# Reading an acidic surface: a minibinder for acyl carrier protein

A methionine, greasy and flexible, lies among the aspartates and glutamates on one face of acyl carrier protein from Myxococcaceae. That face is the target of an 88-residue helical minibinder. Every structure and every effect on binding described here comes from computation, not from measurement.

Target sequence: MISLLASTEGRTSSAYSAEAAQHVGQRSINSVPHVCDIVKLVVKDHSGADFESITPEARLIEDLGMDYLDHIEFIMDLEDTFFIEIPDEEAEKIITVGDACDYVIESLPD

Starting binder: SLIIPMIKNEIKAEFQAIRAAAEALMKILEKKGEHKKAKELDDHLHALFHLYREAHQSQKNPEKFFKAADEFYKLLEETKKLIEKYAQ

Predicted starting complex, target first:
Amino acid sequence: MISLLASTEGRTSSAYSAEAAQHVGQRSINSVPHVCDIVKLVVKDHSGADFESITPEARLIEDLGMDYLDHIEFIMDLEDTFFIEIPDEEAEKIITVGDACDYVIESLPD
Amino acid sequence: SLIIPMIKNEIKAEFQAIRAAAEALMKILEKKGEHKKAKELDDHLHALFHLYREAHQSQKNPEKFFKAADEFYKLLEETKKLIEKYAQ
């Protein structure tokens, strides 16, 4: 399962069947260029913002309309989607879409 | 084992559904001036979210995970009943 994701239009949220996930531990082809595309899909799920608004500089709460619960759930979904852990002190530093992308990129294995 | 991931995903889906229902009802209650009822629903949502987050954070510790999940489902049923009651 896991984790690494192709950039395609129409890709759904990152749900996998549990059995498929146990069998697949794939490292990604093209992982870095596609990571931020997947992060933006997760942002879309939690904000309802138009894709055009979801730029690296956009602030999750102030610009994209996430409230406190939305932000925490977004962090939890990033952890699930990328199979990473984001400690609360690091989550507090994730203010913009770009911050989220950078954290995920830095957290992924080679 | 597939059970913890399966229950975690169910908790997520149940929370998203109950939040949508409760927030819609809270808007109606606020328009009617029923602020105490709206606040009660909001308090329930925050308590449910705490348990959802606790289950998520505890997914590598089965004892803690199942305790948080059990508490979540008990409060979820209470919250569903409250929504039915106030939706009259």

At the outset, the binder's first helix offers K8, K12 and R19 to the target's D80, D77 and D67/D70, respectively. Its second helix lays F49, Y52, R53 and H56 over a hydrophobic patch formed by the target's L69, I72 and M76. Each variant is compared with the template, meaning the best design so far.

## 1. Q16R

What happens when a glutamine in the binder's first helix becomes arginine?

Prediction: Computed binding goes up, and Q16R enters the template. The glutamine donates a hydrogen bond to target E73, whereas the arginine forms salt bridges with both E73 and D45 as the binder shifts position. A long, positive side chain probably suits this spot because several carboxylates lie within reach.

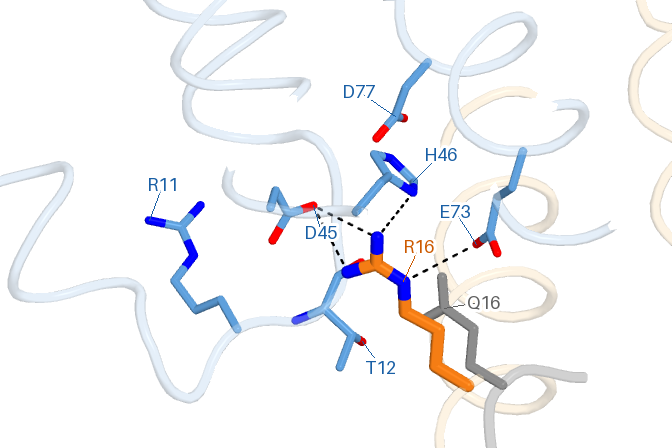
Q16R with target D45, H46, E73 and D77, showing the old side chain in gray, the new one in orange and target residues in blue. Throughout, dashed lines are the polar contacts of just the one model drawn; some don't hold up in repeat predictions, and the text doesn't count them.

## 2. F49V

How does the second helix respond to valine in place of phenylalanine?

Prediction: Predicted affinity increases, so F49V joins Q16R in the template. Valine touches target L69 and I72 just as the ring does, but the binder settles differently. Binder F15 now rests against target E73, and binder R16 and R19 gain salt bridges to D77 and E73, respectively, while binder Y52 loses its hydrogen bond to E73. The smaller side chain may let the first helix seat more snugly.

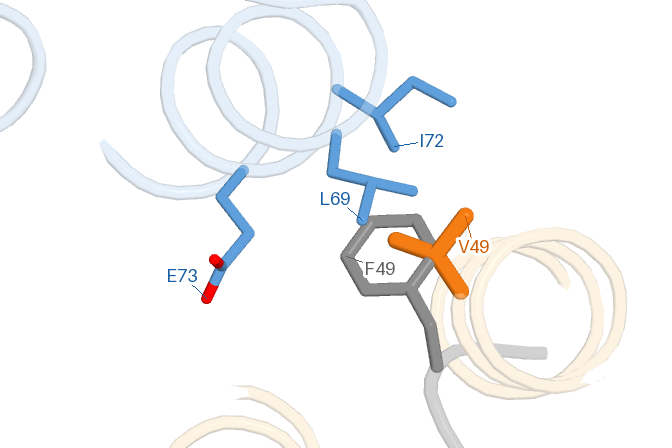
F49V beside target L69, I72 and E73.

## 3. L45I

Does it matter if a leucine in the second helix becomes its isomer, isoleucine?

Prediction: The replacement is predicted to be neutral, and leucine stays. Binder L45 leans on target L69, which isoleucine, branching nearer the backbone, only grazes. Loosening this contact appears to cost little.

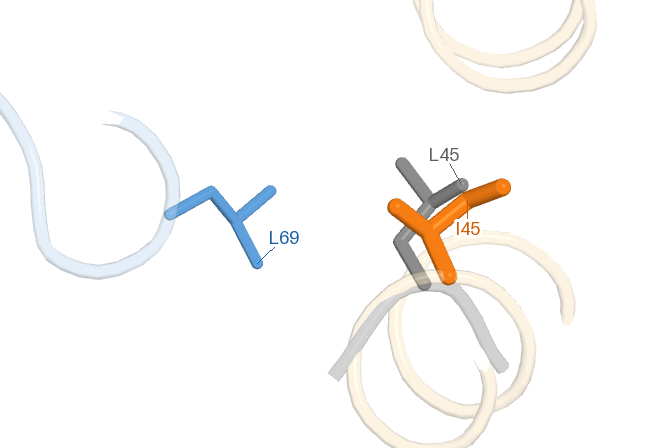
L45I next to target L69.

## 4. R53T

What follows from exchanging an arginine in the second helix for threonine?

Prediction: Predicted binding is greatly reduced, and the template is kept. Binder R53 lies across target I72 and M76, pairs with E79 and D88, and hydrogen-bonds to the backbone of I86. Short, uncharged threonine merely brushes target Y68, I72 and D88, and binder H50 loses its hydrogen bond to Y68. Losing arginine's reach and charge is the likely cause.

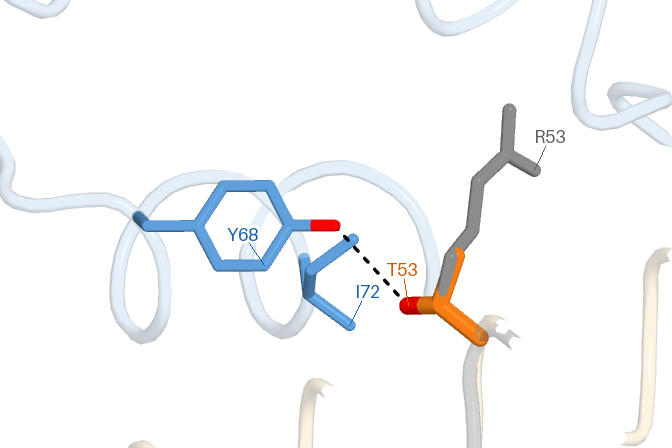
R53T near target Y68 and I72, with the old binder laid onto the new pose.

## 5. Y52R

What does arginine do in place of the tyrosine in the second helix?

Prediction: Predicted binding is essentially unchanged, and Y52R is not carried forward. Like tyrosine, arginine covers target M76, and it adds packing and a salt bridge with E73. Binder R16 and R19 already pair with that glutamate, which may explain why another positive charge adds little.

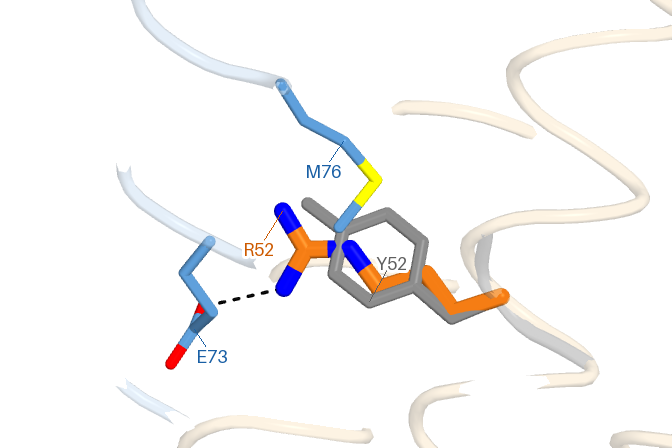
Y52R with target E73 and M76, the old binder superimposed on the new pose.

## 6. R19Y

How does the binder fare with tyrosine replacing an arginine in its first helix?

Prediction: Computed binding goes down sharply, so arginine remains. Binder R19 bridges to target D67, D70 and E73 while resting on L69. Tyrosine lies against Y68 and L69 but has no charge to offer the acids. The binder shifts, and its K12 and R16 both lose target D77. Fresh packing by binder R16 and Y52 apparently cannot replace the ionic network.

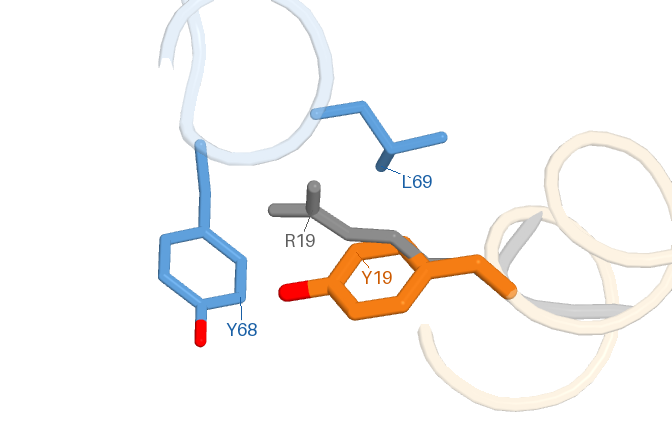
R19Y beside target Y68 and L69.

## 7. L45F

What is the effect of phenylalanine at binder position 45?

Prediction: L45F is predicted to be deleterious and is left behind. The ring contacts target L69, as leucine does, but binder H46 loses L69, V49 loses I72, and R19 loses its salt bridge to E73. Binder Y52 regains a hydrogen bond to E73. Since isoleucine is tolerated, the extra bulk may be nudging neighbors off the target.

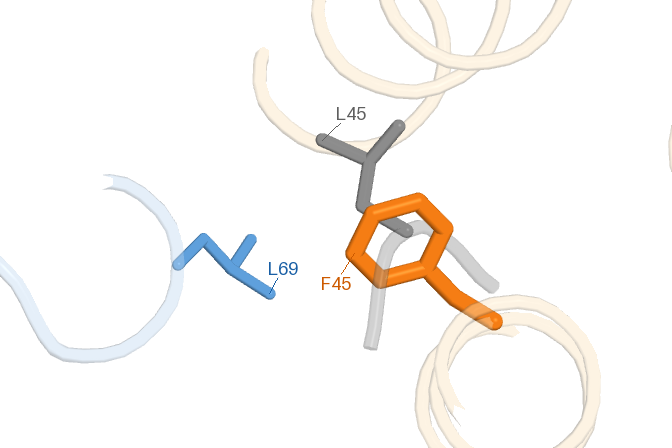
L45F against target L69.

## 8. R19K

How does lysine compare with arginine at binder position 19?

Prediction: Predicted affinity holds about steady, and the template retains arginine. Lysine preserves the salt bridges to target D67 and D70 and the packing on L69. It misses E73, and binder R16 lets go of D77. Set beside the tyrosine variant, this suggests that a positive charge on a long, flexible chain is what counts.

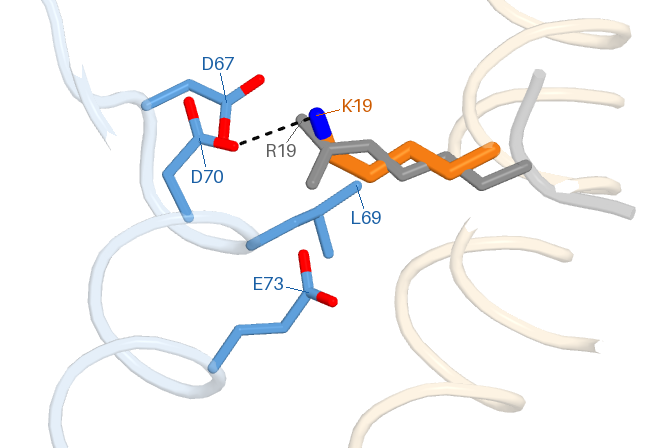
R19K among target D67, L69, D70 and E73.

## 9. Y52H

What if histidine takes the place of binder Y52?

Prediction: Computed binding hardly moves, and tyrosine is kept. The smaller ring sits on target M76 much as the larger one does. Tyrosine, arginine and histidine all provide this cover, so the position seems to accept varied chemistry.

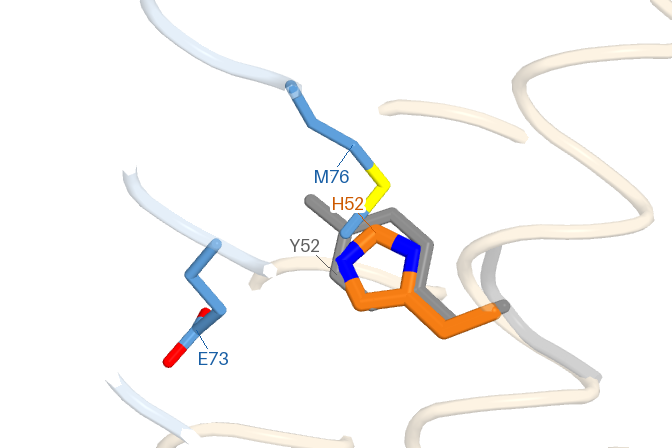
Y52H near target E73 and M76.

## 10. E10Y

What comes of turning a glutamate early in the first helix into tyrosine?

Prediction: A neutral effect is predicted, and E10Y is not adopted. Neither side chain makes lasting contact with the target. Removing a negative charge might seem helpful against an acidic partner, but this one is probably too remote to matter.

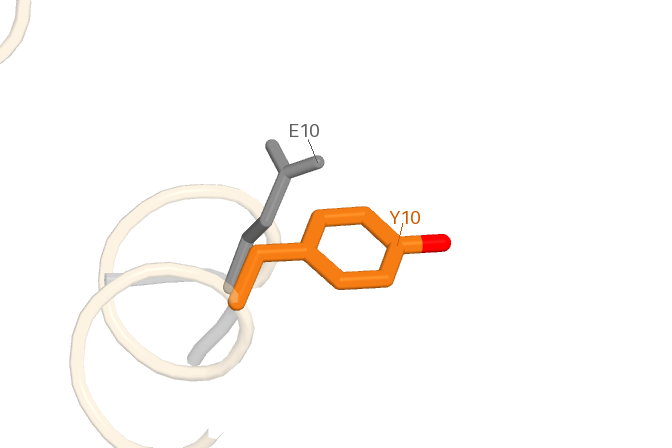
E10Y, with no target residue close enough to be drawn.

## 11. R53I

How does isoleucine perform at binder position 53?

Prediction: Predicted affinity decreases steeply, and the template stands. The variant yields no reliable bound arrangement, so its contacts cannot be read. Isoleucine's chemistry rules out arginine's salt bridges to target E79 and D88 and its hydrogen bond to the I86 backbone, which is a plausible but uncertain explanation.

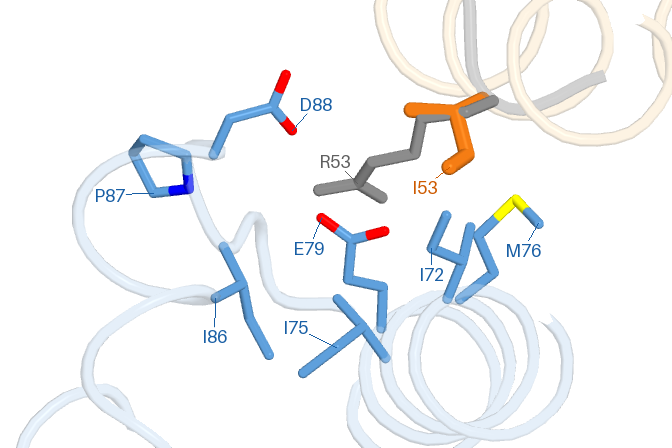
R53I laid onto the earlier design's pose, near target I72, M76, E79, I86 and D88.

## 12. R53L

And what about leucine at the same position?

Prediction: R53L is predicted to be strongly deleterious and is discarded. Leucine keeps arginine's packing on target I72 and M76 but makes none of its polar links to E79, D88 or I86. Hydrophobic contact alone therefore seems insufficient, pointing to the charged, hydrogen-bonding tip that threonine and isoleucine also lack.

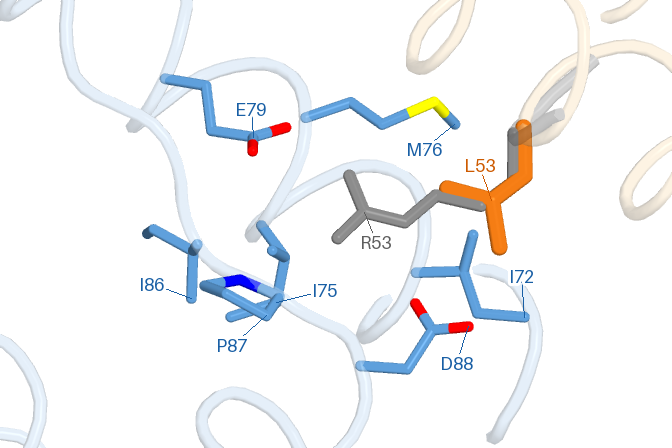
R53L with target I72, M76, E79, I86 and D88.

## 13. E23Y

What changes when a glutamate farther along the first helix becomes tyrosine?

Prediction: Predicted binding is about the same, so glutamate stays. Binder E23 sits near the like charge of target D67. Tyrosine removes that pairing, hydrogen-bonds to D67 and touches L69. These contacts look more favorable and do not explain the lack of gain.

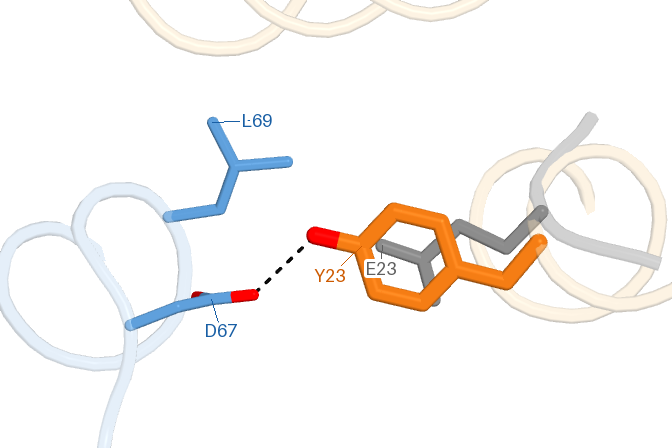
E23Y beside target D67 and L69.

## 14. K60T

What results from putting threonine in place of a lysine in the loop after the second helix?

Prediction: Computed binding stays level, and the template is unaltered. Binder K60 forms a salt bridge with target E85, while threonine has no persistent partner. An ion pair between two loops may be too mobile and too exposed to water to contribute much.

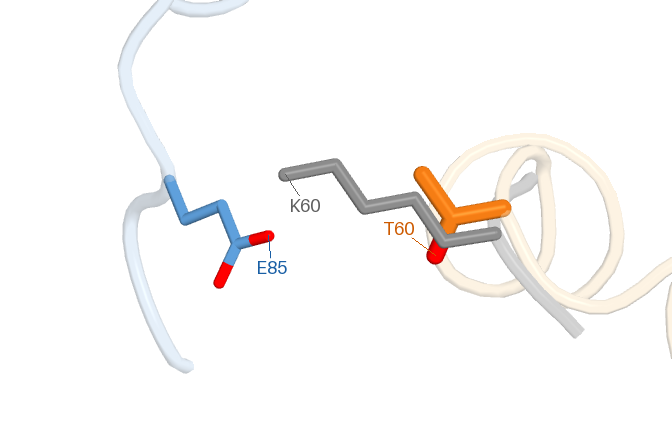
K60T near target E85.

## 15. V49E

How does glutamate behave at binder position 49?

Prediction: Predicted affinity decreases by a wide margin, and valine is retained. Valine nestles against target L69 and I72, whereas glutamate only skims Y68 and I72. Binder L45 loses L69, and binder F15 and R19 lose E73, although Y52 gains a hydrogen bond to it. A carboxylate is probably costly to bury on a greasy patch surrounded by acids.

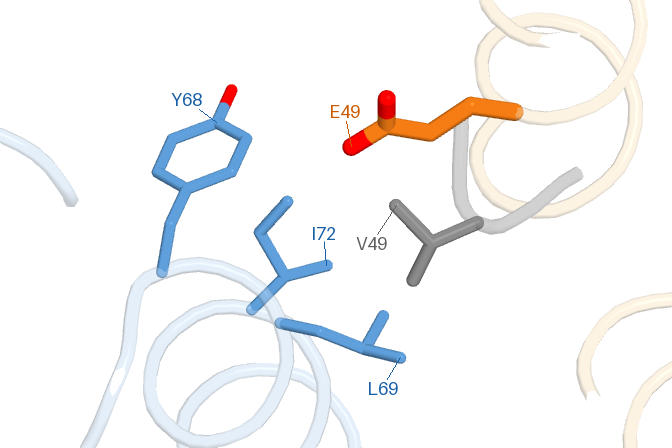
V49E with target Y68, L69 and I72.

## 16. R19H

What does histidine bring to binder position 19?

Prediction: Computed binding goes down heavily, and R19H is set aside. Shorter and mostly uncharged, histidine gives up the salt bridges to target D67, D70 and E73 and scarcely meets Y68. In the shifted complex, binder R16 picks up D70, but binder K8, K12 and F15 lose D80, D77 and E73, respectively. Position 19 appears to help hold the whole first helix in register.

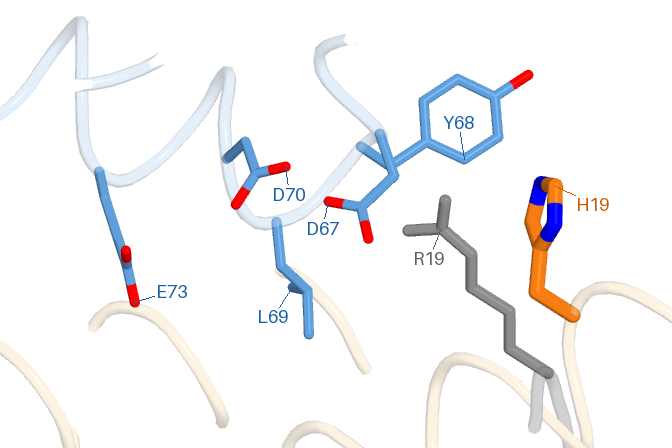
R19H among target D67, Y68, L69, D70 and E73.

## 17. K12R

Does swapping lysine for arginine in the first helix make a difference?

Prediction: The swap is predicted to be neutral, and lysine remains. Either side chain forms a salt bridge with target D77, so the two positive groups seem interchangeable here.

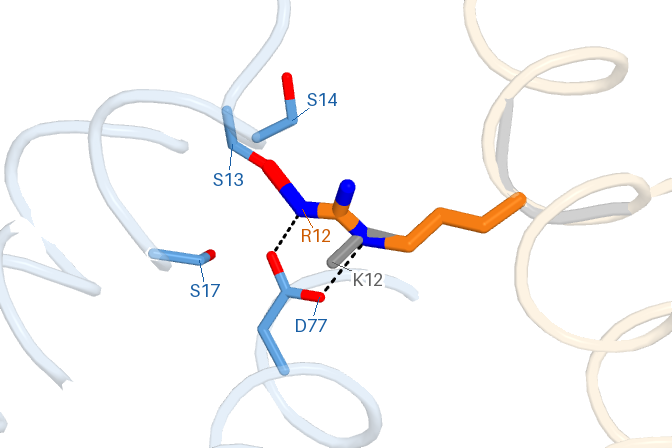
K12R near target S13, S14, S17 and D77, with the old binder laid onto the new pose.

## 18. H50M

What happens when methionine replaces a histidine in the second helix?

Prediction: Predicted binding is effectively unchanged, and H50M is not taken up. Binder H50 both rests on target Y68 and hydrogen-bonds to it, while methionine makes only glancing contact with Y68 and I72. The histidine's interactions thus appear dispensable.

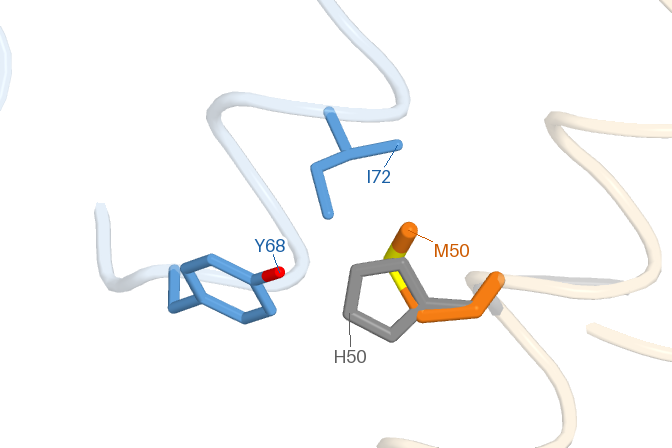
H50M by target Y68 and I72, the old binder superimposed on the new pose.

## 19. R19N

How does asparagine serve at binder position 19?

Prediction: Predicted binding is much reduced, and arginine is kept. Asparagine loses the salt bridges to target D67, D70 and E73 and hardly reaches L69. The binder moves, its K12 and R16 leaving target D77, despite new contacts such as a hydrogen bond from binder Q57 to target E79. Polarity without length and positive charge seems inadequate.

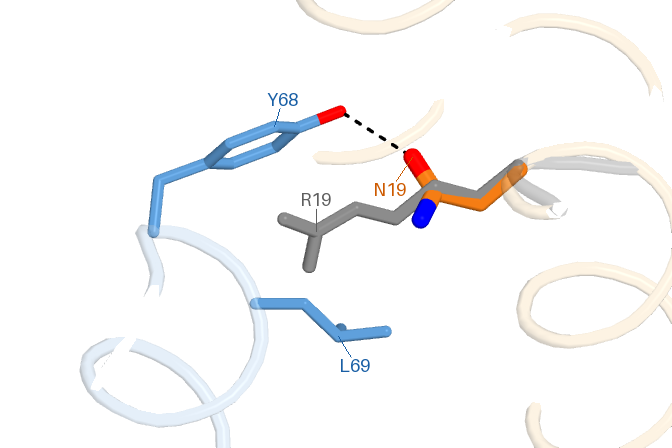
R19N near target Y68 and L69.

## What does this target want from a binder?

The best design overall is Q16R/F49V. Its predicted binding is greatly improved over the start, and its interface is modelled with confidence.

Final binder: SLIIPMIKNEIKAEFRAIRAAAEALMKILEKKGEHKKAKELDDHLHALVHLYREAHQSQKNPEKFFKAADEFYKLLEETKKLIEKYAQ

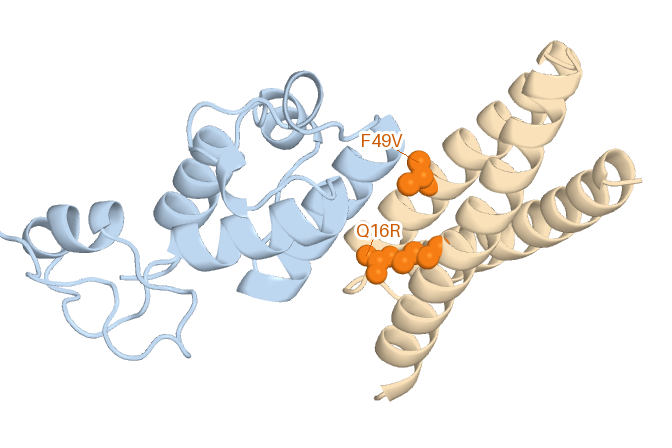
The whole final complex, with the target in pale blue, the binder in pale orange and the Q16R/F49V side chains as orange spheres.

The predictions favor long, positive side chains around a compact hydrophobic center. Binder position 19 needs arginine or lysine to engage target D67 and D70. Position 53 does best with arginine, which spans target I72 and M76 and reaches E79, D88 and the I86 backbone. Arginine is also preferred to glutamine at binder position 16, facing target E73 and D77. At the center, the predictions favor valine at binder position 49, against target L69 and I72, with leucine or isoleucine at 45.

Binder positions 10, 12, 23, 50, 52 and 60 tolerate the replacements tried, without a predicted gain. The choices to avoid are uncharged residues at 19 or 53, a bulky ring at 45 or 49, and above all at 49 a negative charge.